The binder covered a patch on a bacterial transcriptional repressor protein where two loops and the helix between them presented a few nonpolar side chains amid many charged and polar ones. All structures were computed, and every statement about binding is a prediction drawn from a modelled interface, with nothing measured.

Target sequence: MGSPWGARVTLSVDSTPTFARRLKQARLHTGLSQKELGIRAGLDPHVASPRINQYERGKHEPKLETAERLAQALGIPAALLYTDDDLLAKLLLRWGSLSKQQKRELVKLIESTSEK

Starting binder, a 94-residue minibinder: EKFRRADDVIAYLRELKLDPIELEIFRIMLRMLIEDMERDGEEPPFSEEEAIELYEEFMESYDMEMMIDILRRAGAQDEETREVAEALLRELLR

Here is the predicted structure of the unmutated complex.
């Protein structure tokens, strides 16, 4: 623990909307630029970059329909963009890369260990 | 205060004595941005701080080719803008 300001500087984490943080994390995971993401999500190519940048900086949050297009362009479940829990977000980020059998095994594991 | 129109943002930024050609191209880009946001049901209220941030992003991120693309797109879509866009293109291509 450095200083009280170090702990209070993490308040920037509290002020950063979940959507903004998860959008940026997912975009960086895919390797897409802000412009590439915006174009794939149907934004005007000439302004795609500043629109995505405003979302990622928490200046503006899109309507649900736009958020769904962003998630589809990123290959992620839209729920990831609204997920504050880091462990759940990690699972959702990898969900699409799991086989059907791997998904079934994960669900069976959760159901078998819920009290343990 | 919040600015809801491109012209209001530009009036504020003009007080900062910026390059008038770059500021006019930025105005055209900002109109396109606002229209695209409104198409998706979003409202673009800009504070003075946000106006400055957008201009700085424009100056850092948009190269000459992108500015030419913006001017050609705007001139094709809006007859009122066509003459202004063509004049700005001539200045950029000098």

Binder helix 2 laid M29 and L33 against target V47, while binder D36, D40 and E42 formed salt bridges with target R51. Helix 3 reached target P50, N53 and K59, and helix 4 met target D44 and H46. Each step was compared with the working design, the best so far, and all replacements were in the binder.

Step 1, D36W+R73L, was predicted to diminish binding sharply. D36 had paired with target R51, packed on V47 and hydrogen-bonded to the D44 backbone; R73 had engaged target D44 and H46. The variant could not be placed reliably, but neither new side chain could have kept a salt bridge.

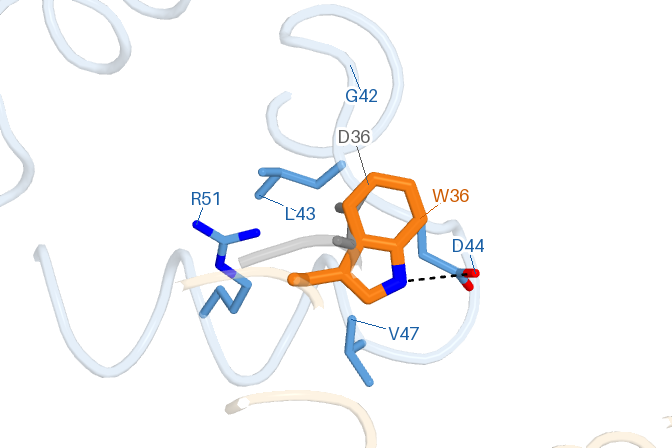
D36W near target D44, V47 and R51, with the old side chain gray, the new one orange and target residues blue. Throughout, dashed lines are the polar contacts of just the one model drawn; the text follows the consensus of the predictions, so the two can differ.

In step 2, D36F+D69Q, the modelled interface deteriorated severely, again leaving no dependable pose. Binder D69 had only grazed target H46, so the likelier cause was an uncharged ring displacing the well-connected D36.

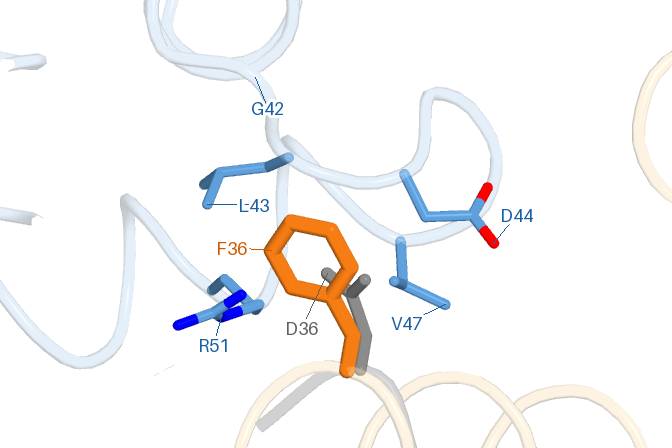
D36F, overlaid on the earlier design's pose, with target D44, V47 and R51.

Step 3, M32L+E57M+R73A, left predicted binding essentially unchanged. L32, like the methionine, brushed target H46 and V47. M57 gave up a hydrogen bond to target N53 but added packing on S49. A73 still touched target H46 without bridging to D44, while binder E49 and E50 gained polar contacts with target K59 and H60. The R73 salt bridge thus seemed dispensable in this combination. The starting design was retained.

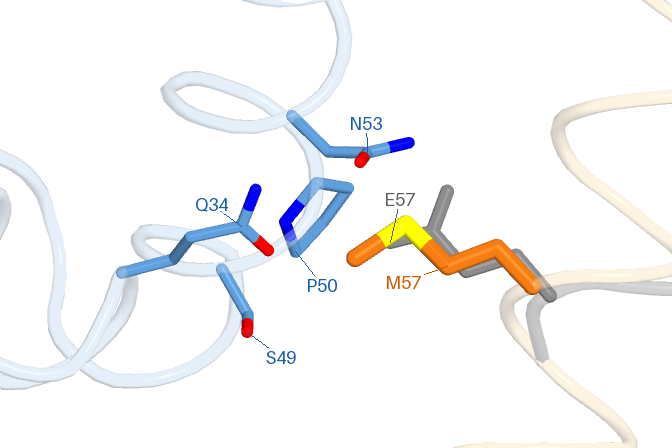
E57M with target S49, P50 and N53.

With L33A+D36H+D40A, step 4 brought a steep deterioration of the modelled interface. All three original residues had contacted target R51, with L33 also packing on V47 and D40 pairing with R69. No trustworthy pose emerged, plausibly because the arginine lost nonpolar cover and two acidic partners together.

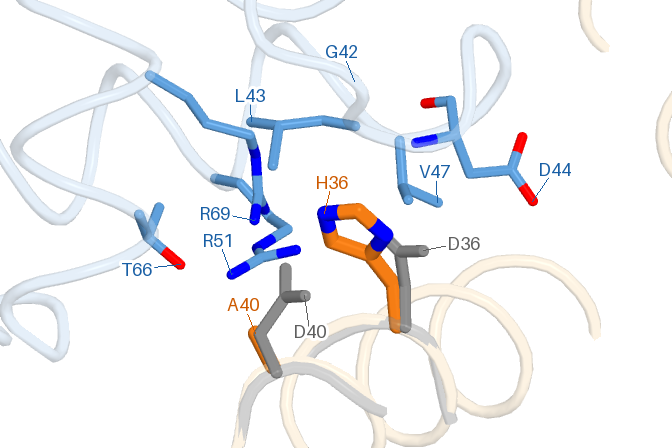
D36H and D40A, superimposed on the earlier pose, with target D44, R51 and R69.

Step 5, M29F+E53N+D69S, was predicted to boost binding. F29 extended the packing on target V47 to P50, a nonpolar pair suited to an aromatic ring. S69 hydrogen-bonded to target H46, which the aspartate had scarcely reached. Binder N53 exchanged a salt bridge with target K59 for packing on R57. The benefit could not be apportioned, and all three entered the working design.

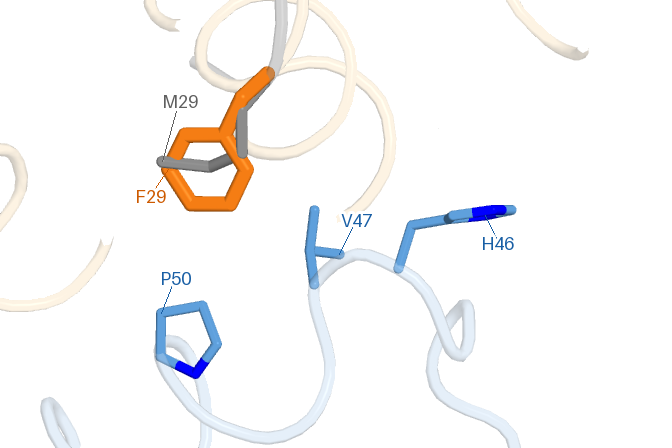
M29F with target H46, V47 and P50.

In step 6, M37D+R73Q was predicted to diminish binding greatly. M37 had packed on target R51 and H60, and R73 on H46. The variant's placement was uncertain, but a short carboxylate probably substituted poorly for methionine's nonpolar reach, even beside an arginine.

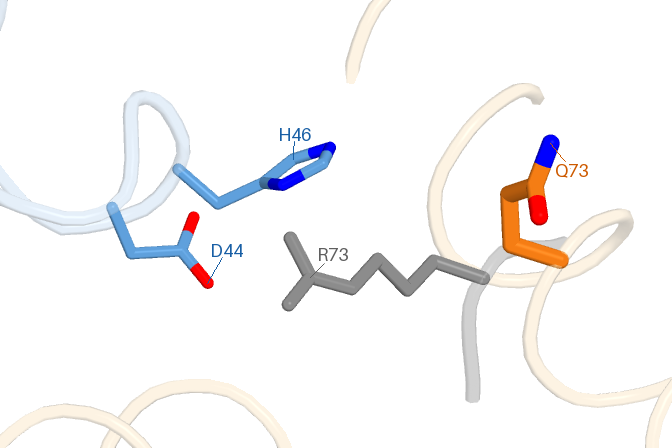
R73Q, laid onto the earlier pose, with target D44 and H46.

Step 7, D40E+R73A, made the modelled interface deteriorate badly. E40 kept the salt bridge with target R69 and reached L43 and T66, but no longer paired with R51; binder D36 also lost its packing on R51. A73 lost the bridge to target D44 and hardly met H46. Since R73A had been tolerated in step 3, the longer acid was the stronger suspect, suggesting that length mattered as well as charge.

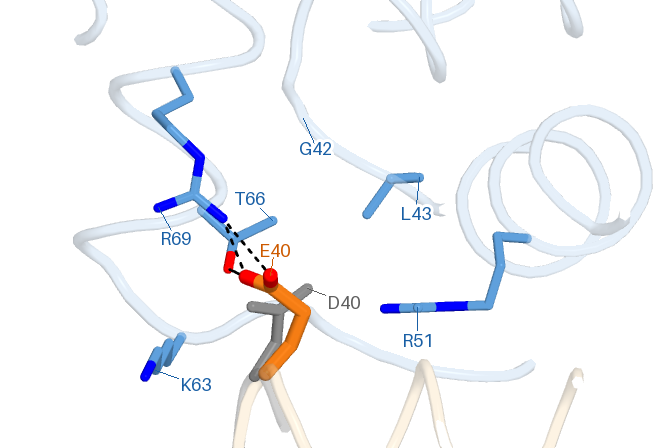
D40E with target L43, R51, T66 and R69.

For step 8, M37A+E50T+R73L, the prediction was greatly diminished binding. The original residues had packed on target R51 and H60, on K59, and on H46, respectively. Without a credible pose the cause stayed open, although alanine, like aspartate earlier, probably could not fill the space of M37.

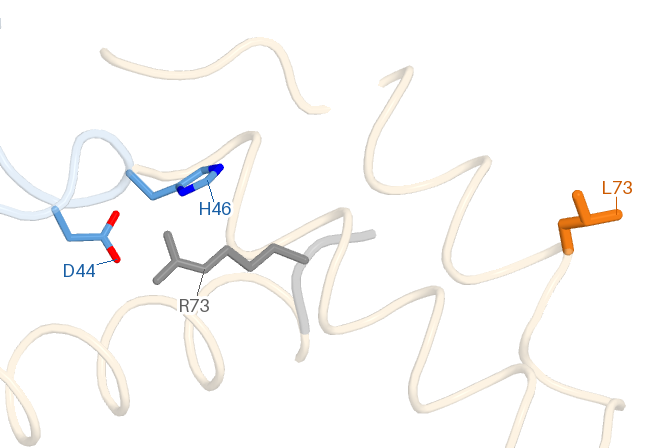
R73L, shown on the earlier pose, with target D44 and H46.

The replacements of step 9, M32K+S69N+R73H, caused a large deterioration of the modelled interface. K32 formed a salt bridge with target D44 as H73 lost one, but it gave up methionine's packing on H46. Neither N69 nor H73 kept its predecessor's hydrogen bond to that histidine. The new ion pair apparently did not offset the looser hold on H46.

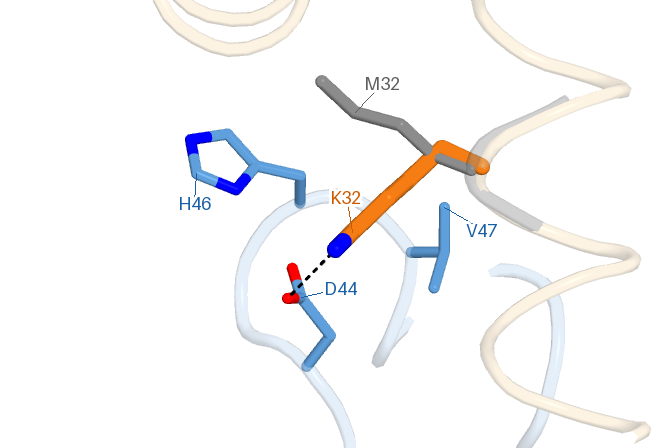
M32K with target D44, H46 and V47.

Step 10, F29V+L33W, was predicted to diminish binding drastically. V29 lost target P50 and only skimmed V47. W33 kept leucine's contacts with target V47 and R51 and added Q54. Shrinking position 29 probably uncovered nonpolar surface, though the bulky tryptophan may also have fitted poorly.

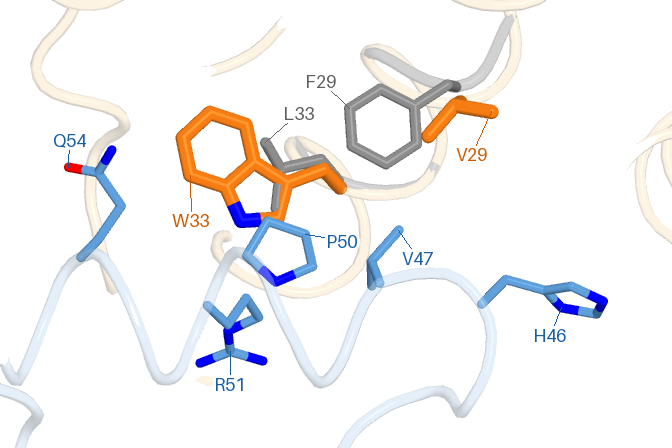
L33W and F29V with target V47, P50, R51 and Q54.

After step 11, S47D+M67R, the modelled interface improved. Loop residue S47 had made no lasting contact, whereas D47 formed a salt bridge with target K59, and nearby binder P45 gained packing on target H60. Position 67 stayed off the target, making the new charge pair the more evident explanation. Both replacements were carried forward.

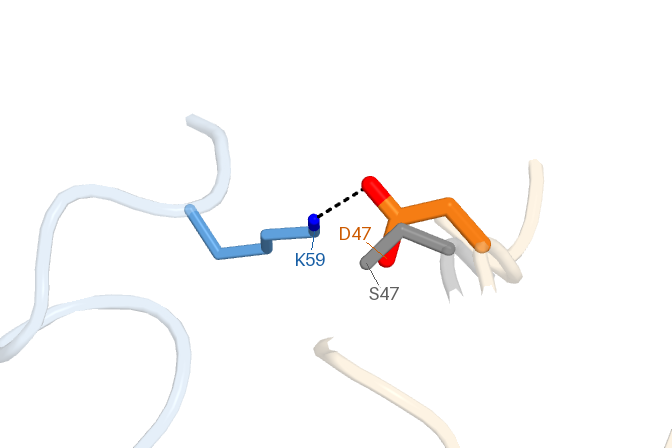
S47D with target K59.

Step 12, D36T+N53F+L54F, was predicted to diminish binding. The phenylalanines added packing, F53 on target N53 and R57, and F54 on target P50 and Q54. T36 kept a backbone hydrogen bond to target R51 but lost the salt bridge and the hydrogen bond to D44. Binder D40 also parted from target R69. The polar losses seemingly outweighed the added packing.

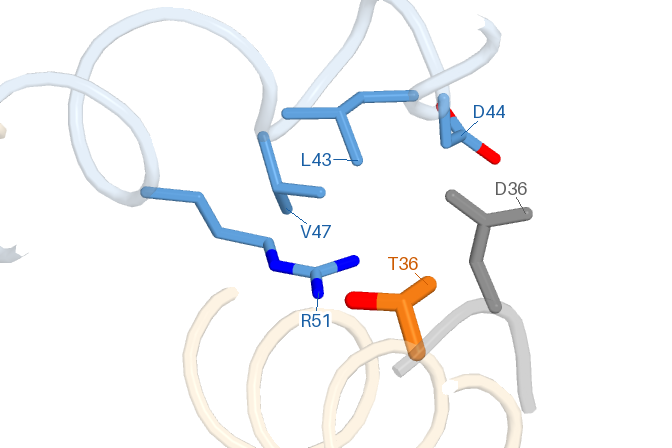
D36T with target D44, V47 and R51.

With M32F+E42N in step 13, the modelled interface deteriorated. E42 had paired with target R51, hydrogen-bonded to Y55 and H60, and packed on Y55 and P62; the shorter, neutral asparagine made only glancing contacts. F32 lost methionine's packing on target H46 and V47. Either loss could have been responsible.

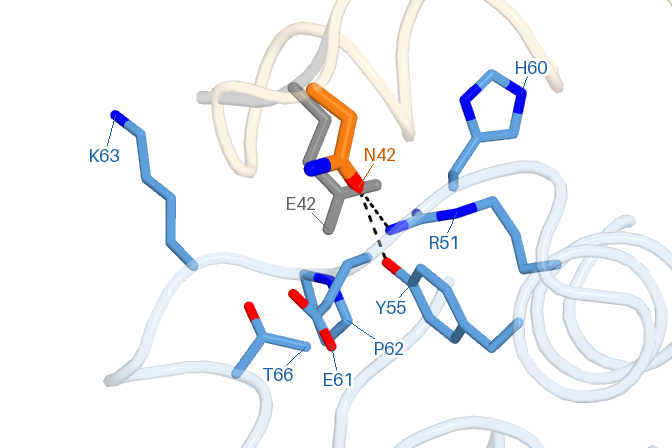
E42N with target R51, Y55, H60 and P62.

Step 14, L54I+E57H, had no appreciable effect on predicted binding. Position 54 remained marginal to the interface. H57 shifted glutamate's hydrogen bond from target N53 to S49 and broadened its packing, while binder D47 lost its bridge to target K59. Gains and losses may have cancelled, and the working design stood.

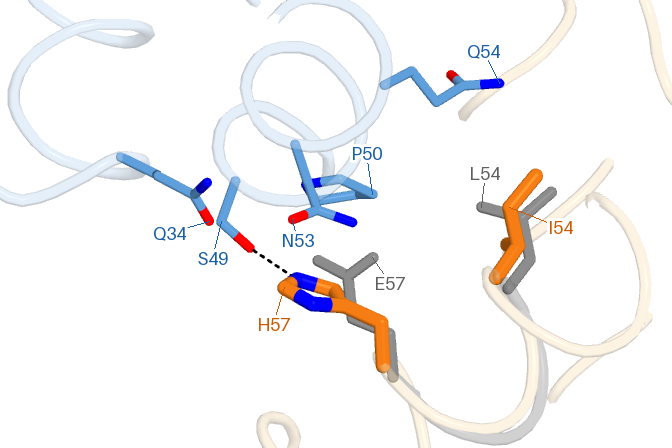
E57H and L54I with target S49, P50, N53 and Q54.

In step 15, L33W+D36H+D40W, the modelled interface deteriorated heavily. The variant had no reliable pose. As in step 4, two acids and a leucine facing target R51 were removed, and large rings appeared to serve no better than alanines had.

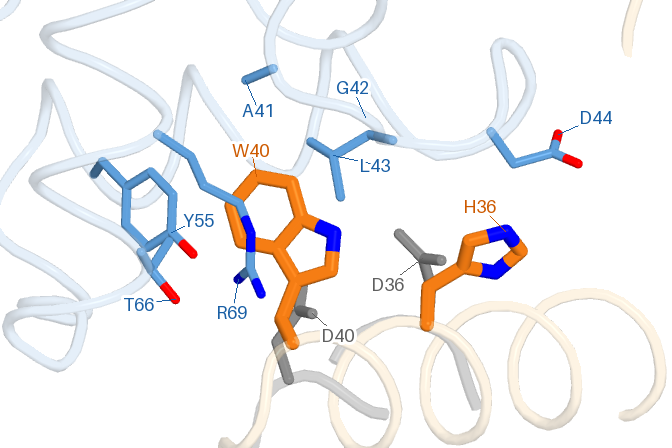
D36H and D40W, overlaid on the earlier pose, with target D44, Y55 and R69.

Step 16, P45V+E57M, was predicted to boost binding. P45 had packed on target K59 and H60; V45 instead made a backbone hydrogen bond to H60, plausibly using the amide hydrogen that proline lacks. M57 traded a hydrogen bond to target N53 for packing on it, still covering P50. Binder D40 gained packing on target R51, while E42 lost its hydrogen bond to H60. E57M had belonged to a neutral combination in step 3, which hinted at a role for V45 without isolating it. Both were kept.

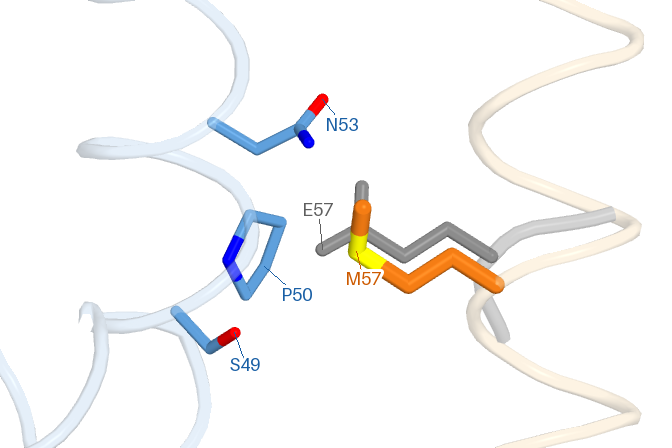
E57M with target S49, P50 and N53.

The best design overall carried M29F+P45V+S47D+E53N+E57M+M67R+D69S. Its interface was modelled with confidence, and its predicted binding was far better than that of the starting design.

Final sequence: EKFRRADDVIAYLRELKLDPIELEIFRIFLRMLIEDMERDGEEPVFDEEEAINLYEMFMESYDMEMRISILRRAGAQDEETREVAEALLRELLR

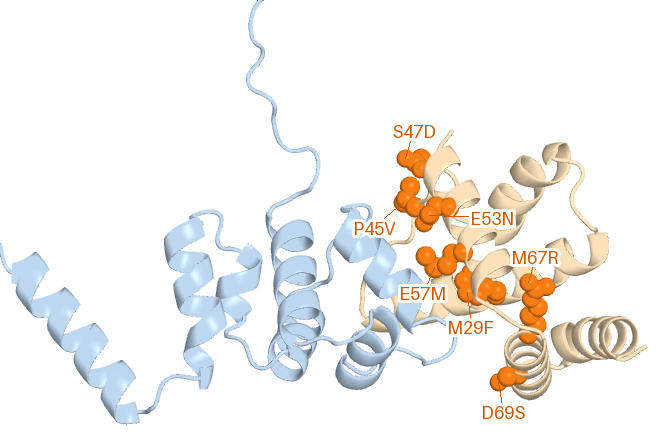
The final complex, with the target pale blue, the binder pale orange and side chains differing from the start as orange spheres.

Although no replacement was tested alone, the predictions favored acids around target R51: aspartate at binder positions 36 and 40 and glutamate at 42, supported by L33 and M37. They favored nonpolar cover for target V47 and P50, with phenylalanine at binder position 29 and methionine at 32, while position 57 was more permissive. At the edges, the preferred combinations offered binder S69 to target H46, binder D47 to target K59, and the backbone of binder V45 to target H60. Binder R73 suited target D44, although one variant managed without it. The changes to avoid, by these predictions, were neutralizing the acids facing R51, lengthening D40, shrinking F29 or M37, and crowding positions 33, 36 or 40 with aromatic rings.